An arginine on a helix, its long, positively charged side chain within reach of two binder loops, marked the site on the target, DprA-like DNA processing chain A from unclassified Caudoviricetes (possibly a single domain of it). The binder was a 125-residue nanobody. All structures and outcomes were computed rather than measured, with each substitution judged from the predicted interface.

Target sequence: MTAQLAETPVGFDLNQPFYRVIVTGSRDWLEAPSVWRPLDALLQHYGRIAVVHGLCPDGADAHAETWLQRNAGPRVRPGRFPADWPRYKGRAGFIRNGVMVRSGADLVLAFANPCSRRRPWCPPGKHPSHGTADCVAQAREAGIPIKFSPEGMSW

Starting nanobody: QVQLVESGGGSVQAGGSLRLSCAASGSTSRIYVMGWFRQAPGKEREGVAALRTGDGTTYYANSVKGRFTVSLDNAKNTVYLQMNSLKPEDTALYYCAARTTGNTRVSEEREYSYWGQGTQVTVSA

Predicted structure:
């Protein structure tokens, strides 16, 4: 009997929010368990989490989506923010990251390989992929804490 | 700097309605959440409702859910609190507040950096 639990109130209770985490990272991030382990830990610790990602078909987003499908239930909420390439073209990723961050988050998990494509405007030395770097920069502006994988890496 | 000016308070009998307005001005592009708080005489200030400006998500205290509605007019930089089915327990000084942080703790008063002067709502039995 779950009828009473299925009657979710309109709007969120001010006192019982889902803990909301953004997953961002390189499309070439192959290590799915590295994405899944922190999500498992967050679910265990907070009891109810929302997992937000950009719905890229590969990399960290894809691993987060697999985790969401495997952990579907009342304790888990997806937040899927695909880029609108037909409408915004080359700006689509940046605009999507902005919408994603402005939807709110308590943590960003960033899974970043070093950028393999050098551009004239790239900073010297190692840096994350441009999409991941943009999401992290916007999250920092919003005061959202960021945890990088591997741990200790920082941009 | 952000400035917030509330209006729309007043006296009403139980069961009545009021609409509060909060006009925001100044550096409003960095506002992530607009919140409504209230303080009754002799009580601590409490969160009533909040609206996330990026996607319009709304939040309500259990005591007002189903009776109050928060909304935003982006063109006027104004947030509204529609209060229906008012009760004497709703009597309080109502504050509009704004914050520039993006976390989900929308009821956390300490997260709000900008506050209006307050507008009085009095509900008589």

Numbering ran sequentially along each chain, without an antibody scheme. That arginine, target Arg102, lay near the binder's CDR1 and CDR2. CDR3 met target Arg20 on a strand, the Ala105–Asp106 loop segment and helical Ala142, while binder Tyr59 and Tyr60 lay along the target loop carrying Phe12. Each round modified the reference, the best design up to then.

## Round 1: Arg30Lys/Arg52Lys

Scoring of Arg30Lys/Arg52Lys placed it far below the reference, here the starting nanobody. In CDR1, Arg30 had formed a salt bridge with target Glu141, which lysine only grazed. In CDR2, Arg52 had rested on target Ser103 and Gly104; lysine hydrogen-bonded to the Ser103 backbone but brought its charge near target Arg20. The lost bridge, the repulsion or both could have been responsible.

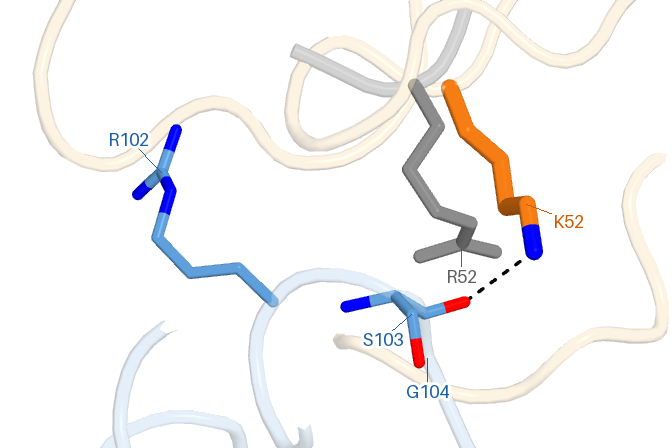
Arg52Lys beside target Arg102, Ser103 and Gly104, with the old side chain gray, the new one orange and target residues blue. Dashes in these pictures mark polar contacts in a single prediction; only those that persist from model to model count as bonds in the text.

## Round 2: Arg52Phe

When introduced into this binder, Arg52Phe improved predicted binding. The ring covered target Ser103 and Gly104, as arginine had. Glycine leaves the backbone exposed to a flat side chain, and phenylalanine probably suited it by adding no positive charge near the target's arginines. This design became the reference.

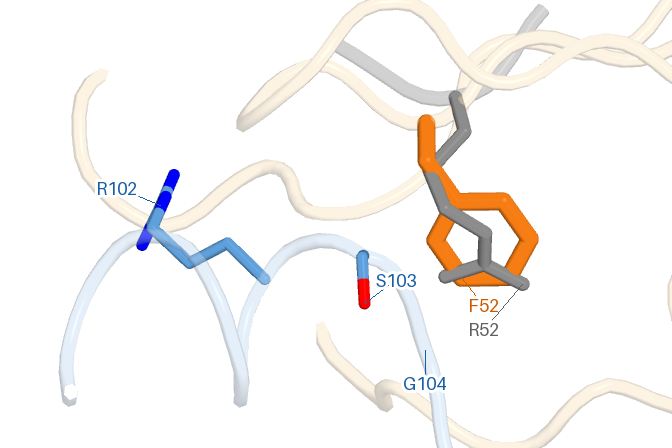
Arg52Phe with target Arg102, Ser103 and Gly104.

## Round 3: Thr57Ile

The short version for Thr57Ile: likely no change. This CDR2 residue still leaned on target Phe12 and now reached Ser103 too. Binder Gly54 gained a backbone hydrogen bond with target Arg102, and binder Asp55 met target Phe81. The extra contacts brought no clear benefit, and threonine stayed.

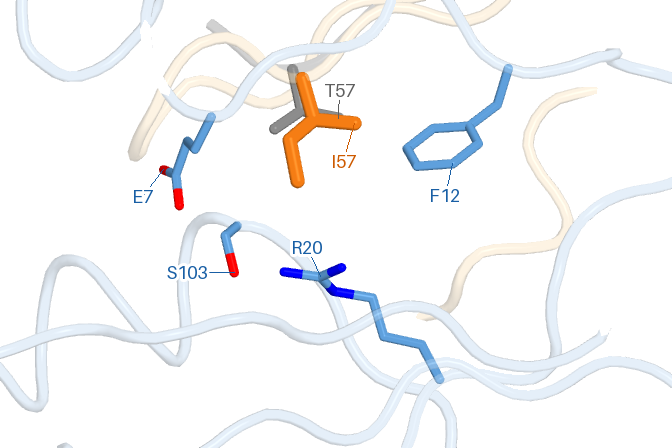
Thr57Ile with target Glu7, Phe12, Arg20 and Ser103.

## Round 4: Gly102Arg

With Gly102Arg, the binder was expected to bind far less tightly. Gly102 in CDR3 had made backbone hydrogen bonds with target Ala105 and Ala142, but the variant could not be placed reliably. Backbones that close probably left no room for arginine.

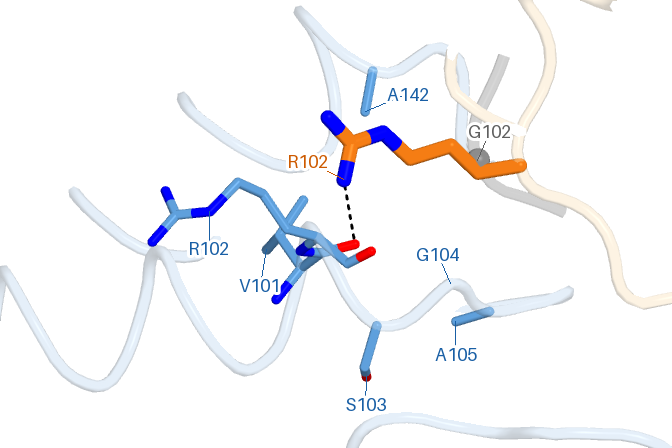
Gly102Arg with target Val101 through Ala105 and Ala142.

## Round 5: Gly102Phe/Asn103Lys

Gly102Phe/Asn103Lys scored far below the reference. Binder Asn103 had only brushed target Ala105 and Asp106, beside the backbone bonds of Gly102. Again no trustworthy binding arrangement emerged. Crowding at binder position 102 would fit the previous round, though the lysine may have contributed.

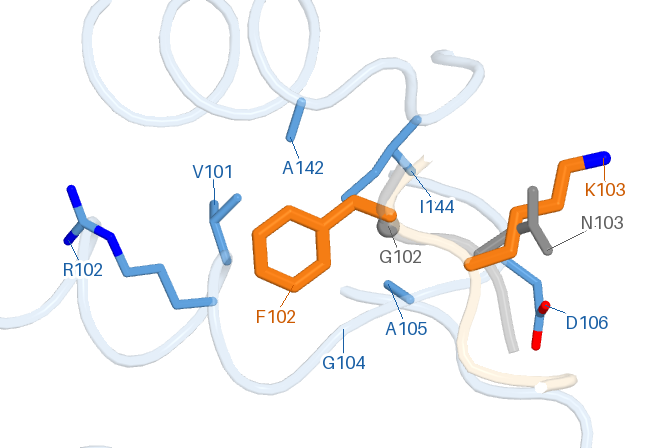
Gly102Phe/Asn103Lys with target Val101, Arg102, Gly104, Ala105, Asp106, Ala142 and Ile144.

## Round 6: Gly102Ala

Introducing Gly102Ala strengthened modelled binding. Alanine preserved the backbone bonds with target Ala105 and Ala142 and added contact with target Ile144. A methyl group apparently filled a small hydrophobic space that larger side chains could not fit. The substitution joined Phe52 in the reference.

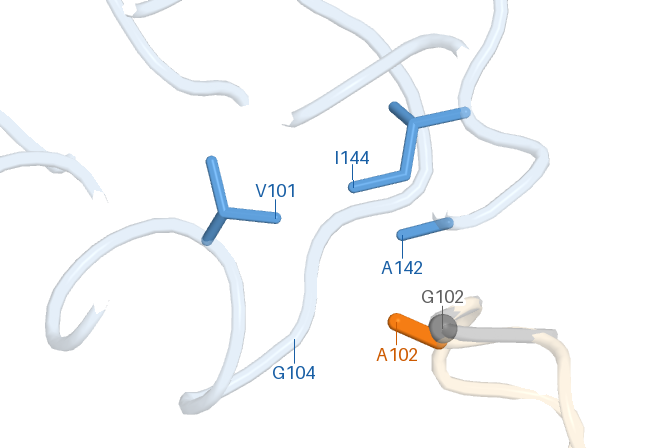
Gly102Ala with target Val101, Gly104, Ala142 and Ile144.

## Round 7: Ile31Gln/Thr104Asn

In short, Ile31Gln/Thr104Asn meant likely much worse binding. Ile31 in CDR1 had lain at the fringe of target Arg102. Thr104 in CDR3 had pressed against target Arg20 and Asp106, hydrogen-bonding to the latter through both backbone and side chain. The variant's placement was too uncertain to read contacts from, and the effects of the substitutions could not be separated.

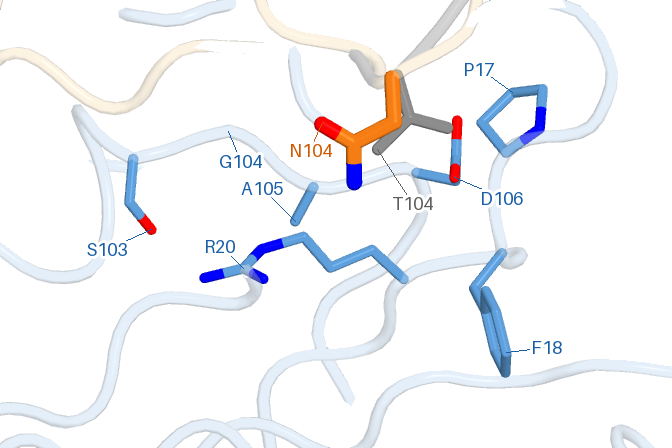
Thr104Asn with target Pro17, Phe18, Arg20 and Ser103 through Asp106.

## Round 8: Tyr59Glu

With Tyr59Glu, binding was expected to be much weaker. The CDR2 tyrosine had spanned target Phe12, Leu14 and Pro17, whereas glutamate missed Pro17. Binder Tyr60 also lost its backbone bond with Phe12, and binder Ser107 its contact with Leu14. A carboxylate probably made a poor partner for this nonpolar patch, loosening its neighbours as well.

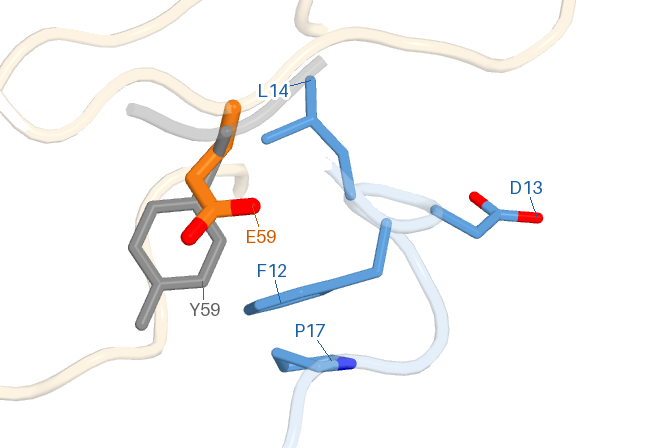
Tyr59Glu with target Phe12, Asp13, Leu14 and Pro17.

## Round 9: Gly54Asn

Scoring put Gly54Asn far beneath the reference. The CDR2 glycine had skimmed target Val99 and Arg102. Asparagine lay against Arg102 and hydrogen-bonded to it, and binder Arg105 gained a salt bridge with target Asp106. These gains did not explain the result; the loop may have needed glycine's conformational freedom.

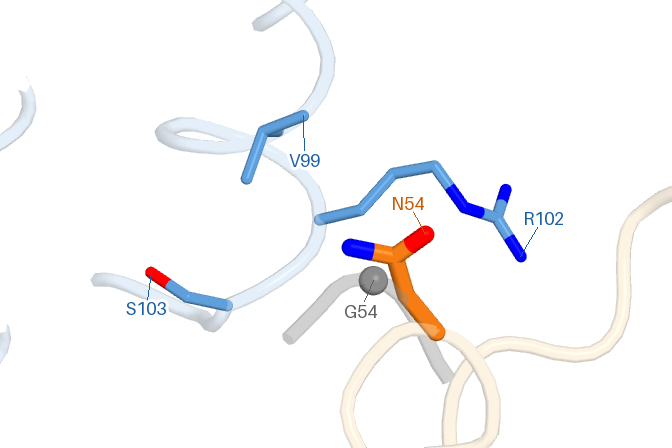
Gly54Asn with target Val99, Arg102 and Ser103.

## Round 10: Tyr32Lys

Once introduced, Tyr32Lys severely impaired predicted binding. Tyr32 in CDR1 had contacted target Arg102 and Ala142, and lysine kept only Ala142. An aromatic ring can lie favorably against arginine, so the loss may have come from replacing it with a flexible, like-charged chain.

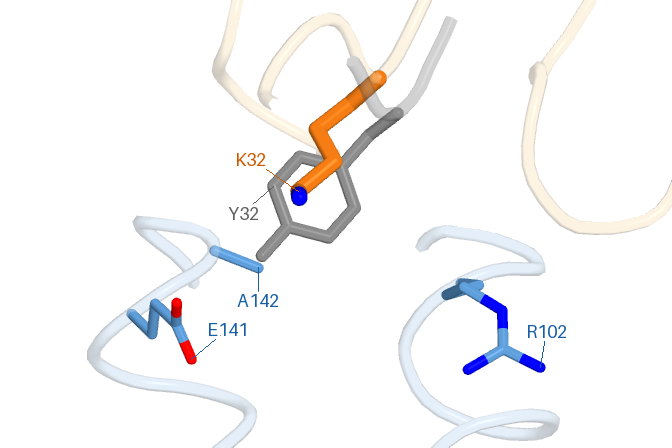
Tyr32Lys with target Arg102, Glu141 and Ala142.

## Round 11: Tyr32Pro

The short version for Tyr32Pro: likely worse binding. Proline kept target Arg102 but lost Ala142, the reverse of lysine. Binder Phe52 gained contact with Arg102 and binder Gly54 a backbone bond to it, yet these did not compensate. Both rounds suggested that tyrosine's value lay in spanning the two target residues.

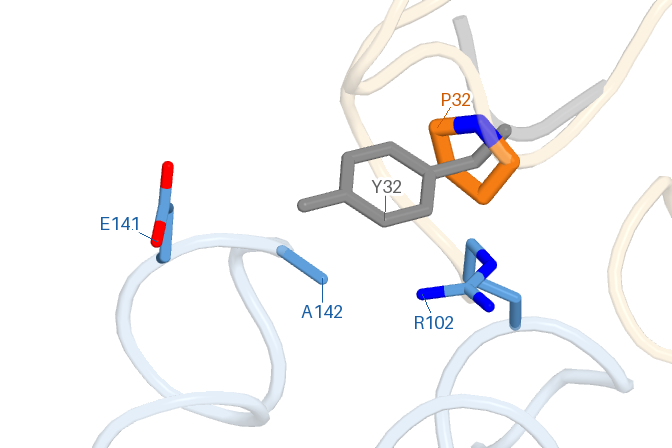
Tyr32Pro with target Arg102, Glu141 and Ala142.

## Round 12: Thr57Val

With Thr57Val, the binder was expected to bind about as tightly. Valine, similar in shape to threonine, kept the contact with target Phe12, while binder Asp55 lost touch with target Ser103. As with isoleucine, the hydroxyl seemed dispensable. The reference was unchanged.

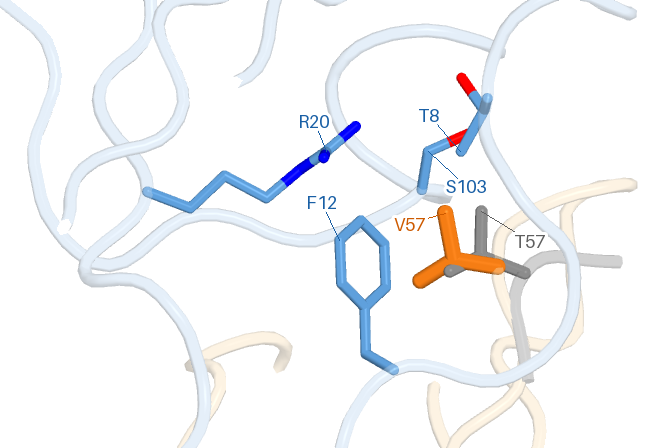
Thr57Val with target Thr8, Phe12, Arg20 and Ser103.

## Round 13: Val106Ile

Val106Ile scored level with the reference. Either side chain at this CDR3 position sat against target Leu14. Binder Thr104 gained contact with target Pro17, while binder Asn62 lost its hydrogen bond to target Asp13. The extra carbon appeared to offer little, and valine was retained.

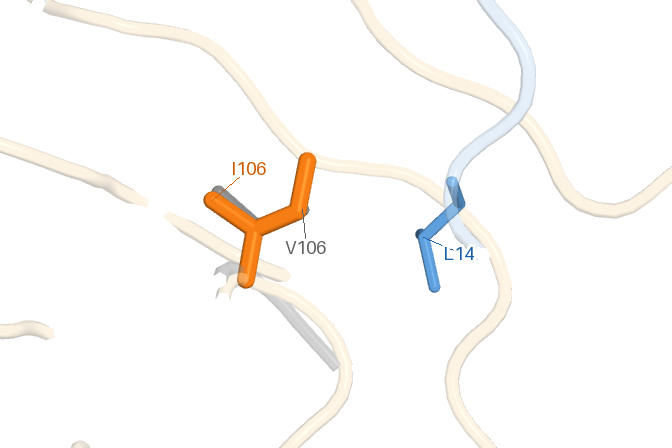
Val106Ile with target Leu14.

## Round 14: Arg99Lys/Ser107Ala

When introduced together, Arg99Lys/Ser107Ala improved computed binding. Both lay in CDR3. Neither arginine nor lysine at 99 touched the target consistently, alanine met target Leu14 as serine had, and binder Val106 lost its Leu14 contact. A methyl may have suited leucine better than a hydroxyl did, but the contacts gave no clear explanation and neither substitution was tested alone. Both entered the reference.

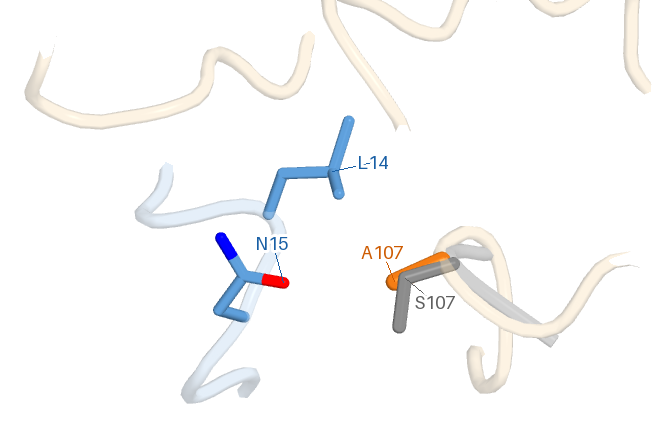
Ser107Ala with target Leu14 and Asn15.

## Round 15: Arg105Leu/Ala107Leu

In brief, Arg105Leu/Ala107Leu gave likely far worse binding. In CDR3, Arg105 had made marginal contact with target Asp106, and Ala107 had rested on target Leu14; neither leucine held a lasting contact. The binder shifted, and target Phe12 lost its contacts with binder Thr57 and Tyr59 and its backbone bond with binder Thr58. Extra bulk at 107 or the lost charge at 105 could have displaced it.

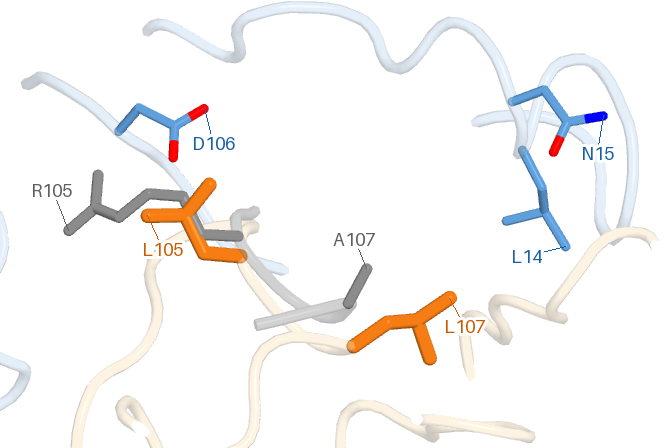
Arg105Leu/Ala107Leu with target Leu14, Asn15 and Asp106.

## Round 16: Thr104Arg

With Thr104Arg, the binder was expected to bind much less tightly. Arginine lay across target Arg20, Gly104, Ala105 and Asp106 and hydrogen-bonded to target Gln16. However, threonine's hydrogen bonds to Asp106 disappeared, as did binder Asn62's bond to target Asp13. The new charge also sat close to target Arg20, so repulsion and the lost bonds plausibly outweighed the broader contact.

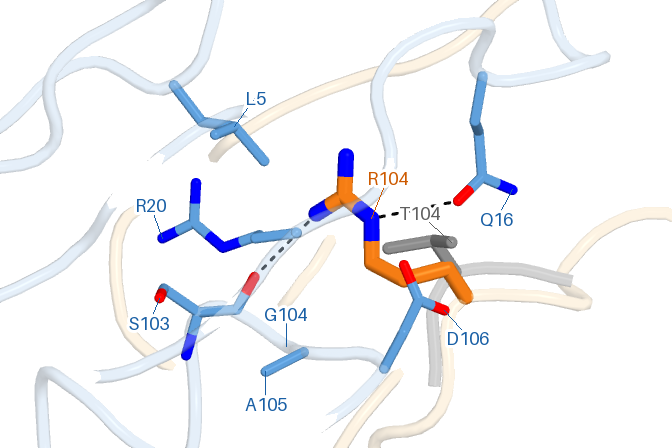
Thr104Arg with target Leu5, Gln16, Arg20 and Ser103 through Asp106.

## Round 17: Thr104Ile

Scoring placed Thr104Ile about level with the reference. Isoleucine gave up the side-chain hydrogen bond to target Asp106 but kept the backbone one, and nestled among target Pro17, Tyr19, Arg20, Gly104 and Asp106. Binder Val106 regained target Leu14. Wider packing apparently offset the missing hydroxyl, suggesting that an uncharged, beta-branched residue fitted here. Threonine stayed.

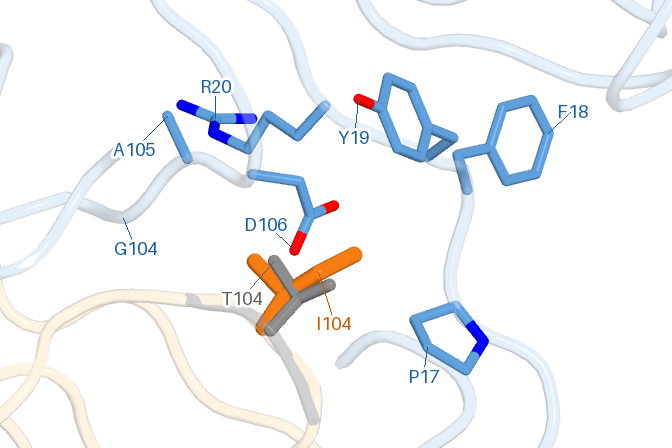
Thr104Ile with target Pro17 through Arg20 and Gly104 through Asp106.

## Round 18: Phe52Ile/Ala102Gly

Introducing Phe52Ile/Ala102Gly impaired predicted binding. Isoleucine kept target Ser103 but not Gly104. Glycine kept its backbone bonds but lost target Ile144, while binder Asn103 gained contact with target Asp106. Removing the methyl reversed the gain of round 6 and might alone have explained the drop, so isoleucine's share remained unknown.

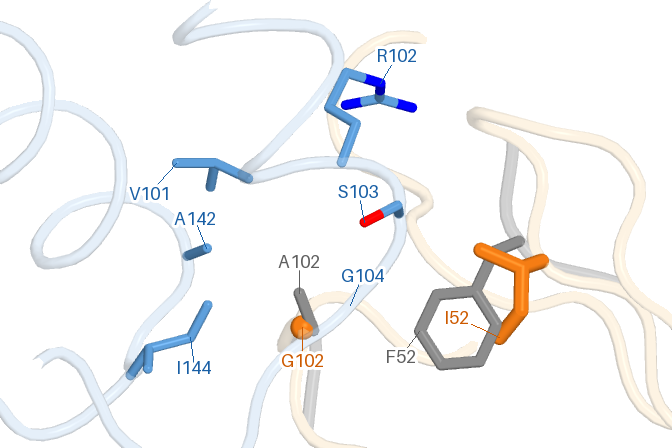
Phe52Ile/Ala102Gly with target Val101 through Gly104, Ala142 and Ile144.

## The best design

The reference from round 14, carrying Arg52Phe/Arg99Lys/Gly102Ala/Ser107Ala, was the best overall. It was predicted to bind far better than the starting nanobody, with a confidently modelled interface.

Final sequence: QVQLVESGGGSVQAGGSLRLSCAASGSTSRIYVMGWFRQAPGKEREGVAALFTGDGTTYYANSVKGRFTVSLDNAKNTVYLQMNSLKPEDTALYYCAAKTTANTRVAEEREYSYWGQGTQVTVSA

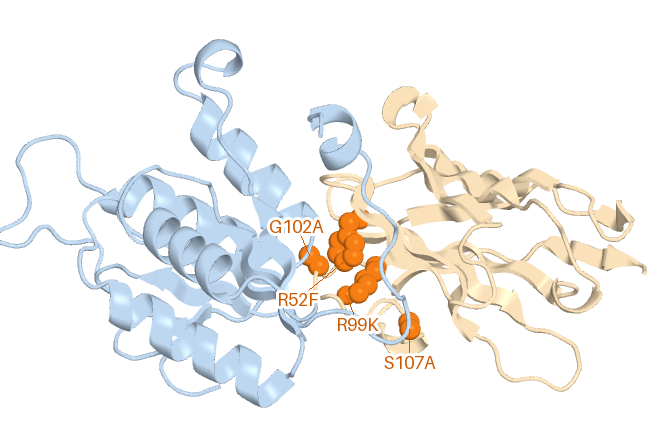
The final complex, with the target pale blue, the binder pale orange and side chains that differ from the start as orange spheres.

## What the target wanted

The predictions favored a binder held by backbone hydrogen bonds and closely fitted, mostly uncharged side chains. Binder position 102 did best with alanine, small enough to preserve the bonds to target Ala105 and Ala142 while reaching Ile144. Aromatic residues were favored at three binder positions: Tyr32 across target Arg102 and Ala142, Phe52 over target Ser103 and Gly104, and Tyr59 on target Phe12, Leu14 and Pro17, beside the backbone bonds of binder Thr58 and Tyr60.

Binder position 104 accepted threonine or isoleucine, both keeping the backbone bond to target Asp106. Glycine was preferred to asparagine at binder 54, while 57 and 106 tolerated similar branched residues. Arg30 opposite target Glu141, Lys99 and a small residue at 107 belonged to the favored design, though these positions were only varied in pairs.

The predictions argued against bulk at binder 102, a carboxylate on the Phe12 patch, and new positive charge near target Arg20 or Arg102. Additional contacts alone did not reliably improve predicted binding.